Client: The target is a clan AA aspartic protease from Sulfolobaceae: MRIKIMIGNIEDWFLVDTGFNGDLIVKTEIFDKIRTKPSDGGEVCVAKDLCFSALQKVVSIDILGRQILCRALWIPELEDNIVGEGALIKAGILLDYKNFTILDP

The starting design is a 72-residue minibinder: DVFFVLRYGGRIFYFDFDELDESSKEADLEFAAAVRRDIEEGRLRETGLSADEIELLEEFLDQLEDELEELR

In silico complex, binder last:
Amino acid sequence: MRIKIMIGNIEDWFLVDTGFNGDLIVKTEIFDKIRTKPSDGGEVCVAKDLCFSALQKVVSIDILGRQILCRALWIPELEDNIVGEGALIKAGILLDYKNFTILDP
Amino acid sequence: DVFFVLRYGGRIFYFDFDELDESSKEADLEFAAAVRRDIEEGRLRETGLSADEIELLEEFLDQLEDELEELR
Repeated sequence: MRIKIMIGNIEDWFLVDTGFNGDLIVKTEIFDKIRTKPSDGGEVCVAKDLCFSALQKVVSIDILGRQILCRALWIPELEDNIVGEGALIKAGILLDYKNFTILDP
Repeated sequence: DVFFVLRYGGRIFYFDFDELDESSKEADLEFAAAVRRDIEEGRLRETGLSADEIELLEEFLDQLEDELEELR
């Protein structure tokens, strides 16, 4: 399932992945356009022994009409837009996996 | 060209690090100080920001203050 997320004055499609506990992973193009300072984003592991270092930036986003503050991670090896559980919880967004729809609480 | 948008106290504030300048530096620093004081006194809990979002706001304020000090 993909949703459109607004980041400042730009937008792109993000894969909804509730298995990702953080807020966002963004593509290089988006990360470069965010003007806050990069800092150490820690490691993101995709498998038991396969971990990648990330950089992070503080960002504000609009997701389904709700504005929240997030950490945007950049992982050069992955080059993908992912929205995780951290962002969904902060925005108060519920997912109906049975119908693959988003519920407004 | 990505604005940082802050919903605070029922108002919307916009910050663009590329448009900061010396003429508004003192006002922007006073805004940052006022927000930090509200955080310290617990007044932001009633604004709808989560604890995580307050932490991120503090990180943003740190960066804003650093950028303003570099304008000279």

What is the site like?

Consultant: The target's strands present hydrophobic I7, I10, V58, V59 and L69 alongside polar S60 and Q67. Its R35, K37, R71 and K90 supply positive charge. All structures and outcomes here are computed, and none is measured. Each step mutates the template, meaning the best binder so far.

Client: Binder V2, in a loop, nestles against target I7, I10, K33 and I34. In the binder's third helix, E53 contacts target I68, L69 and K90, and E55 pairs with target R71. What verdict would you give V2→M + E53→K + E55→D?

Consultant: Unfavourable; predicted binding drops sharply, with no reliable pose. Lysine near target K90 may be repelled, though the mutations can't be separated.

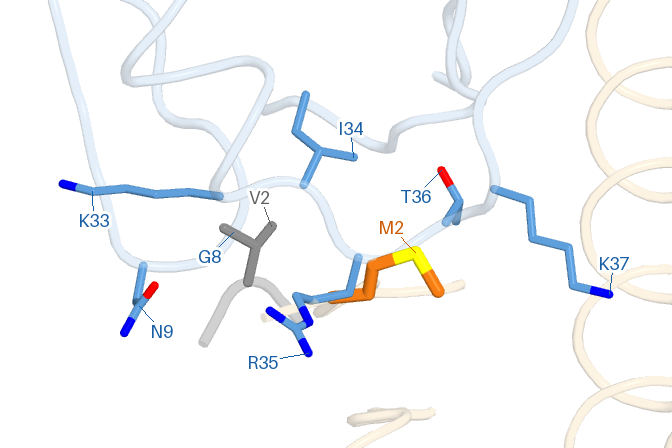
V2→M overlaid on the template's pose near target K33 and I34, with the old side chain gray, the new one orange and target residues blue. Only one of the repeated predictions is pictured each time, with dashes for its possible hydrogen bonds; the text goes by what most predictions agree on, which may be fewer bonds.

Client: Binder F4, on the first strand, lies against target V58, V59, S60 and L69. Binder S50 and F60 graze target K90 and T36, respectively. Would F4→A + S50→E + F60→I lose grip?

Consultant: Yes, its predicted grip loosens greatly, and its placement is uncertain. Alanine probably leaves bare the hydrophobic patch beneath binder F4.

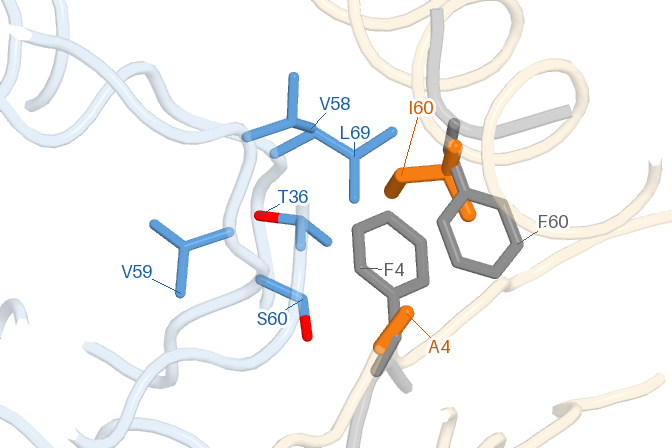
F4→A + F60→I overlaid on the template's pose near target T36, V58 and L69.

Client: Binder V2 sits among target isoleucines, while binder L6 and S50 only brush target Q67 and K90. Does V2→Y + L6→Q + S50→Q strengthen, weaken or preserve binding?

Consultant: Weakens it severely, by this prediction. No dependable pose emerges; tyrosine may be too bulky for valine's place.

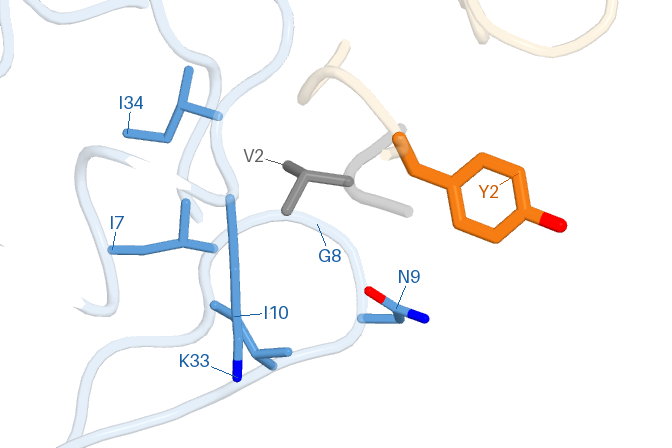
V2→Y overlaid on the template's pose near target I7, I10 and I34.

Client: Binder F4 and helical L56 share target V58 and L69, and binder V5 makes backbone hydrogen bonds to target S60 and Q67. Is binding lost with F4→M + V5→H + L56→W?

Consultant: Yes, predicted binding declines steeply, leaving no trustworthy contacts. Tryptophan could crowd the shared patch just as methionine removes a flat packing surface.

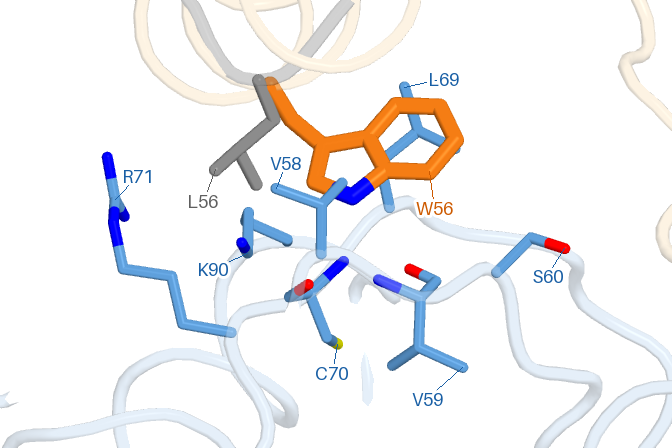
L56→W overlaid on the template's pose near target V58, L69 and R71.

Client: Binder F3 skims target G8 and S60, binder R7 rests on target Q67, and binder L56 also reaches target C70 and R71. What would you expect from F3→T + R7→Q + L56→Y?

Consultant: Expect much weaker binding, with no settled pose. Another aromatic at binder position 56 suggests limited room, although neither ring comes alone.

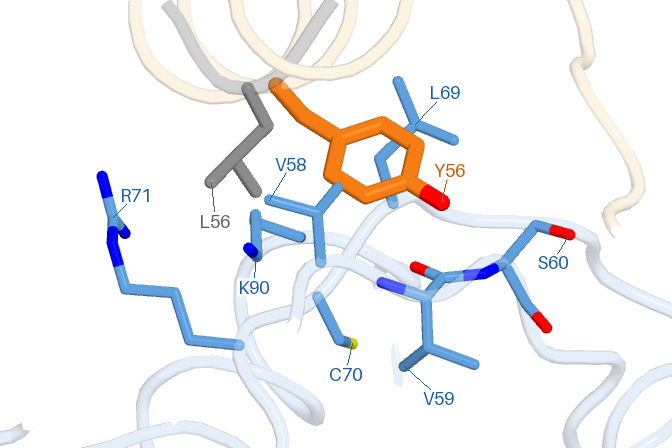
L56→Y overlaid on the template's pose near target V58, C70 and R71.

Client: Binder S50 is near target K90. Along the binder's helix, Q63 touches target T36 and hydrogen-bonds to target K37's backbone, while binder D66 pairs with that lysine's charge. Predict the consequence of S50→D + Q63→W + D66→Y.

Consultant: Far weaker engagement is predicted, without a convincing pose. The aromatics probably sacrifice both polar links to target K37.

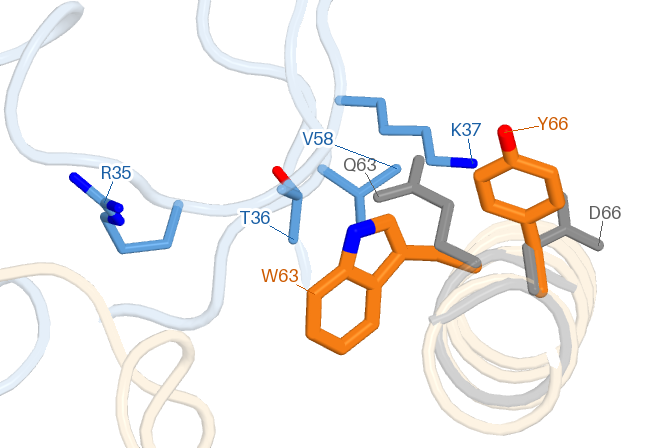
Q63→W + D66→Y overlaid on the template's pose near target T36 and K37.

Client: Binder V2, E59 and Q63 touch the target's isoleucine cluster, V58 and K37, respectively. Your verdict on V2→L + E59→Y + Q63→E?

Consultant: Unfavourable; computed binding falls a long way, and the pose is unresolved. Leucine may fit poorly, and glutamate cannot donate glutamine's hydrogen bond.

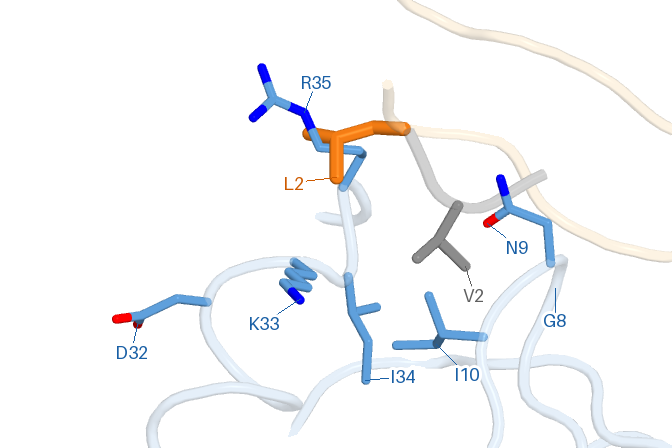
V2→L overlaid on the template's pose near target I10, K33 and I34.

Client: Binder L56 presses on target L69, which binder L57 only grazes, and binder Q63 holds the target's backbone. Would L56→I + L57→I + Q63→N lose grip?

Consultant: Yes, the modelled grip loosens drastically, with no clear placement. Asparagine may fall short of target K37, or adjacent beta-branched residues may strain the helix.

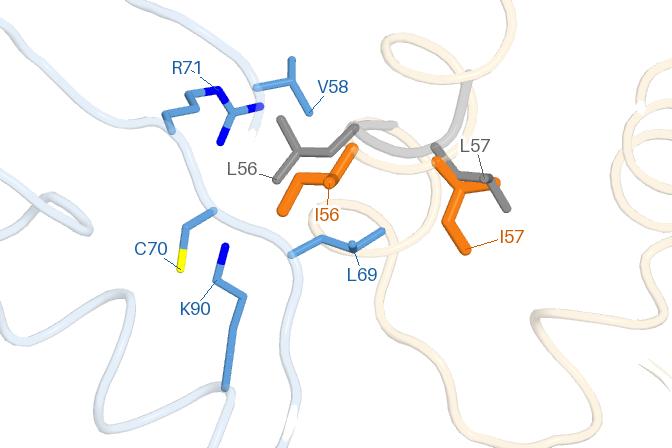
L56→I + L57→I overlaid on the template's pose near target V58 and L69.

Client: Binder D1's backbone hydrogen-bonds to target N9, and binder E53 and Q63 bond to the backbone of target L69 and K37. What is your best estimate for D1→N + E53→D + Q63→A?

Consultant: It weakens predicted binding greatly, and no credible pose remains. The shorter side chains at binder positions 53 and 63 plausibly miss the target's backbone.

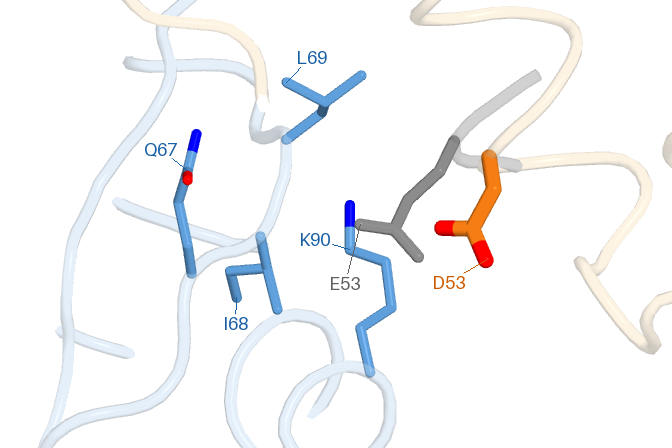
E53→D overlaid on the template's pose near target I68, L69 and K90.

Client: Binder D1 bonds to target N9, binder F3 skims target G8 and S60, and binder L56 covers target V58, L69, C70 and R71. Is binding lost with D1→N + F3→D + L56→I?

Consultant: No, a large gain is predicted, and this becomes the template. Binder N1 brushes target N9 and R35, binder D3 has no persistent contact, and binder I56 keeps leucine's partners. These contacts don't explain the gain. D1→N and L56→I each appear in an earlier losing combination, so context seems to matter.

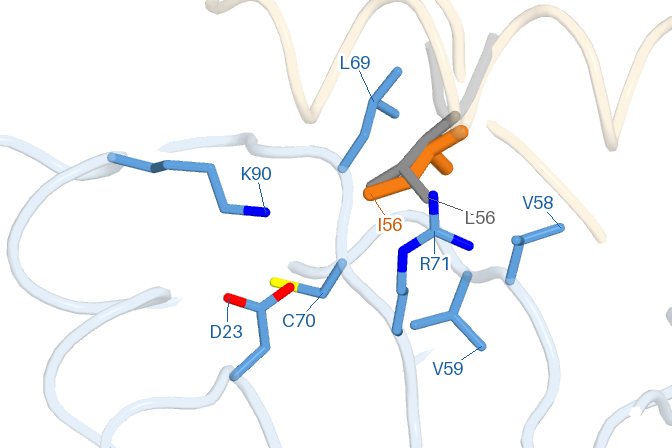
L56→I beside target V58, L69, C70 and R71.

Client: Binder R7 now only grazes target Q67, and binder I12 and L49 make no lasting contact. What would you expect from R7→P + I12→R + L49→M?

Consultant: Expect stronger binding, probably; all three join the template. Binder P7 rests against target Q67, which binder R12 brushes from the second strand, and binder M49 lightly meets target L69. A snugger rim may help, but no mutation earns individual credit.

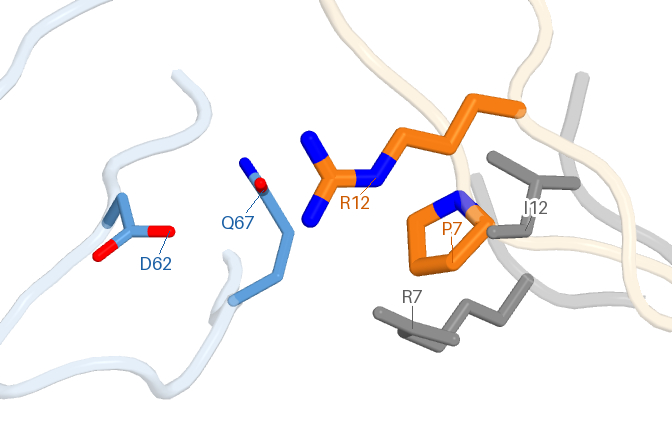
R7→P + I12→R beside target D62 and Q67.

Client: In this template, binder D3 skims target G8 and S60, binder I56 covers the patch around target L69, and binder Q63 bonds to target K37. Predict the consequence of D3→P + I56→L + Q63→I.

Consultant: Much weaker engagement is expected. Binder P3 meets target G8 and binder L56 keeps the same partners, but binder I63 trades the hydrogen bond for contact with target T36. Binder V2 also loses target I34. Those losses may outweigh the added packing.

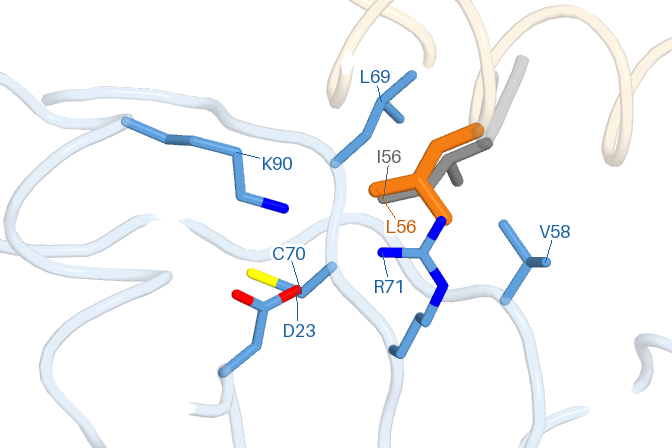
I56→L beside target V58, L69 and R71.

Client: Binder F4 covers target V58, V59 and L69, binder E53 bonds to target L69's backbone, and binder D66 now lacks a steady partner. What verdict would you give F4→M + E53→D + D66→E?

Consultant: Unfavourable; predicted binding goes far down. Binder D53 and E66 form salt bridges with target K90 and K37, yet binder positions 4 and 53 both let go of target L69, and binder V2 leaves target I7 and I10. Charge pairs apparently can't replace that close fit.

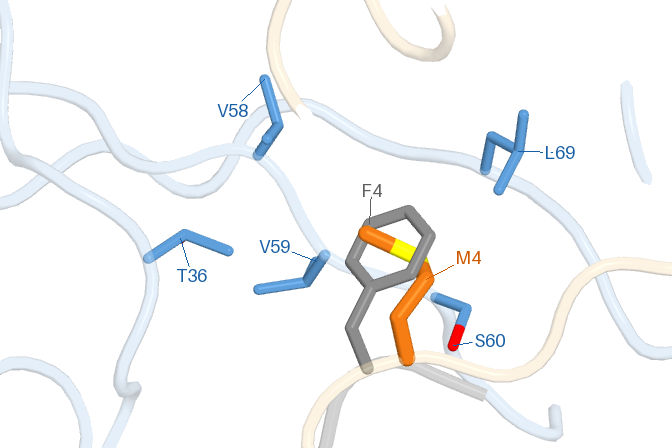
F4→M beside target V58, V59, S60 and L69.

Client: Binder V2 sits in its hydrophobic cluster, with a backbone hydrogen bond to target K33. Binder V5 bonds to target S60, and binder E67 pairs with target K37. Would V2→D + V5→H + E67→D lose grip?

Consultant: Yes, its computed grip loosens severely, and no reliable pose survives. Putting a carboxylate among the target's isoleucines is a likely cost.

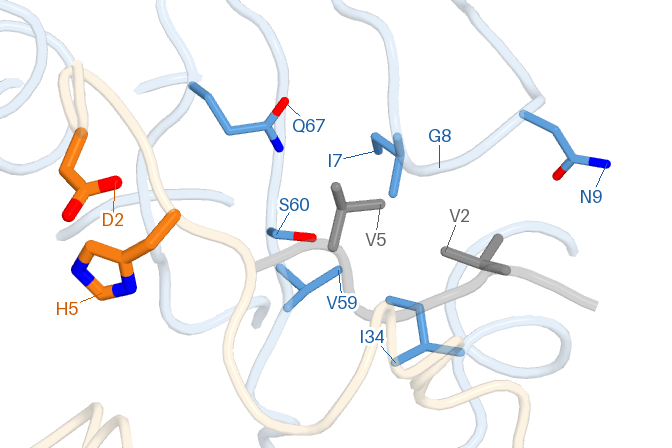
V2→D + V5→H overlaid on the template's pose near target I7, I34, S60 and Q67.

Client: Binder F4 and E53 both contact target L69, while binder Q63 holds target K37. Does F4→V + E53→D + Q63→F strengthen, weaken or preserve binding?

Consultant: Weakens it greatly, by this prediction, and the pose moves. Binder V4 hardly reaches target S60 and L69, binder D53 holds only target K90, and binder F63 leans on target T36 and K37 without hydrogen bonding. Binder V2 again leaves target I7 and I10, suggesting that these anchors depend on one another.

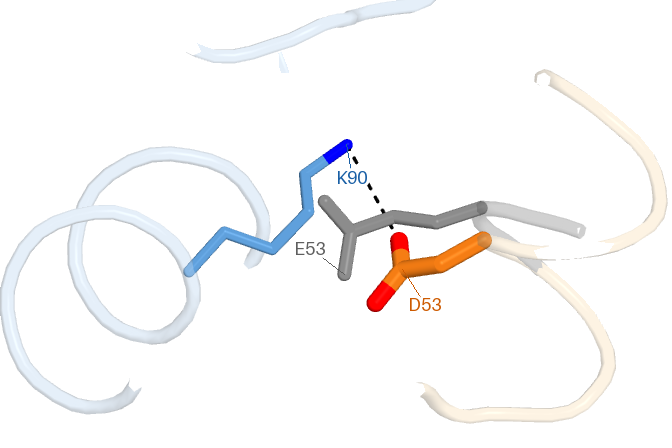
E53→D near target K90, with the template laid onto the new pose.

Client: Binder R12 brushes target Q67, binder F17 rests on target T36 from a loop, and binder Q63 bonds to target K37. Is binding lost with R12→M + F17→L + Q63→I?

Consultant: Yes, predicted binding declines, though less steeply. Binder M12 meets target Q67, binder L17 touches target R35 and T36, and binder I63 also meets that threonine. However, binder positions 63 and 67 both release target K37, which probably outweighs the new packing.

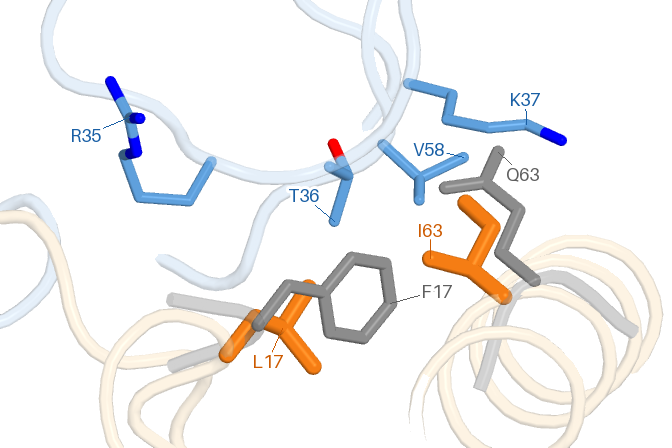
Q63→I + F17→L beside target R35, T36 and K37.

Client: Which design comes out best?

Consultant: The template carrying D1→N + F3→D + R7→P + I12→R + L49→M + L56→I. It is predicted to bind far better than the start, with a confidently modelled interface.

Its sequence is: NVDFVLPYGGRRFYFDFDELDESSKEADLEFAAAVRRDIEEGRLRETGMSADEIEILEEFLDQLEDELEELR

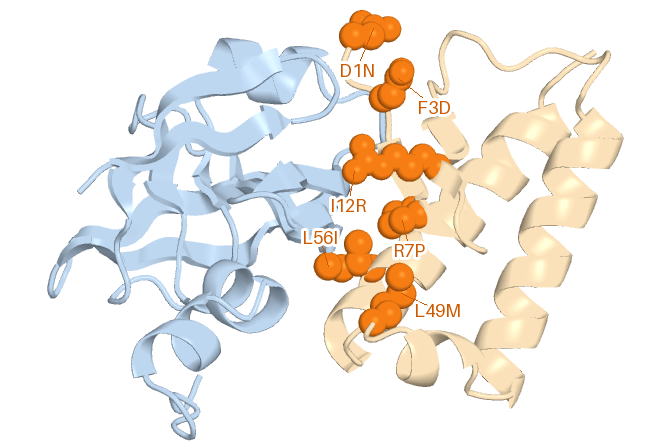
The final complex, with the target pale blue, the binder pale orange and side chains that differ from the start as orange spheres.

Client: What does this target want from a binder?

Consultant: The predictions favour three hydrophobic anchors on the binder: compact V2 against target I7, I10 and I34, aromatic F4 over target V58, V59 and L69, and medium-sized aliphatic I56 beside it. Backbone hydrogen bonds from binder V2 and V5 to target K33 and S60 appear to align them.

They also favour polar side chains that reach the target's backbone: binder E53 to target L69, and binder Q63 to target K37. Around these, binder D18, D52, E55 and E67 complement the target's basic R35, R71, K90 and K37.

They argue against bulk or charge at binder position 2, smaller side chains at 4, large rings at 56, shortening or charge reversal at 53, and replacing glutamine at 63. Because the mutations always come in groups, each of these preferences remains an inference.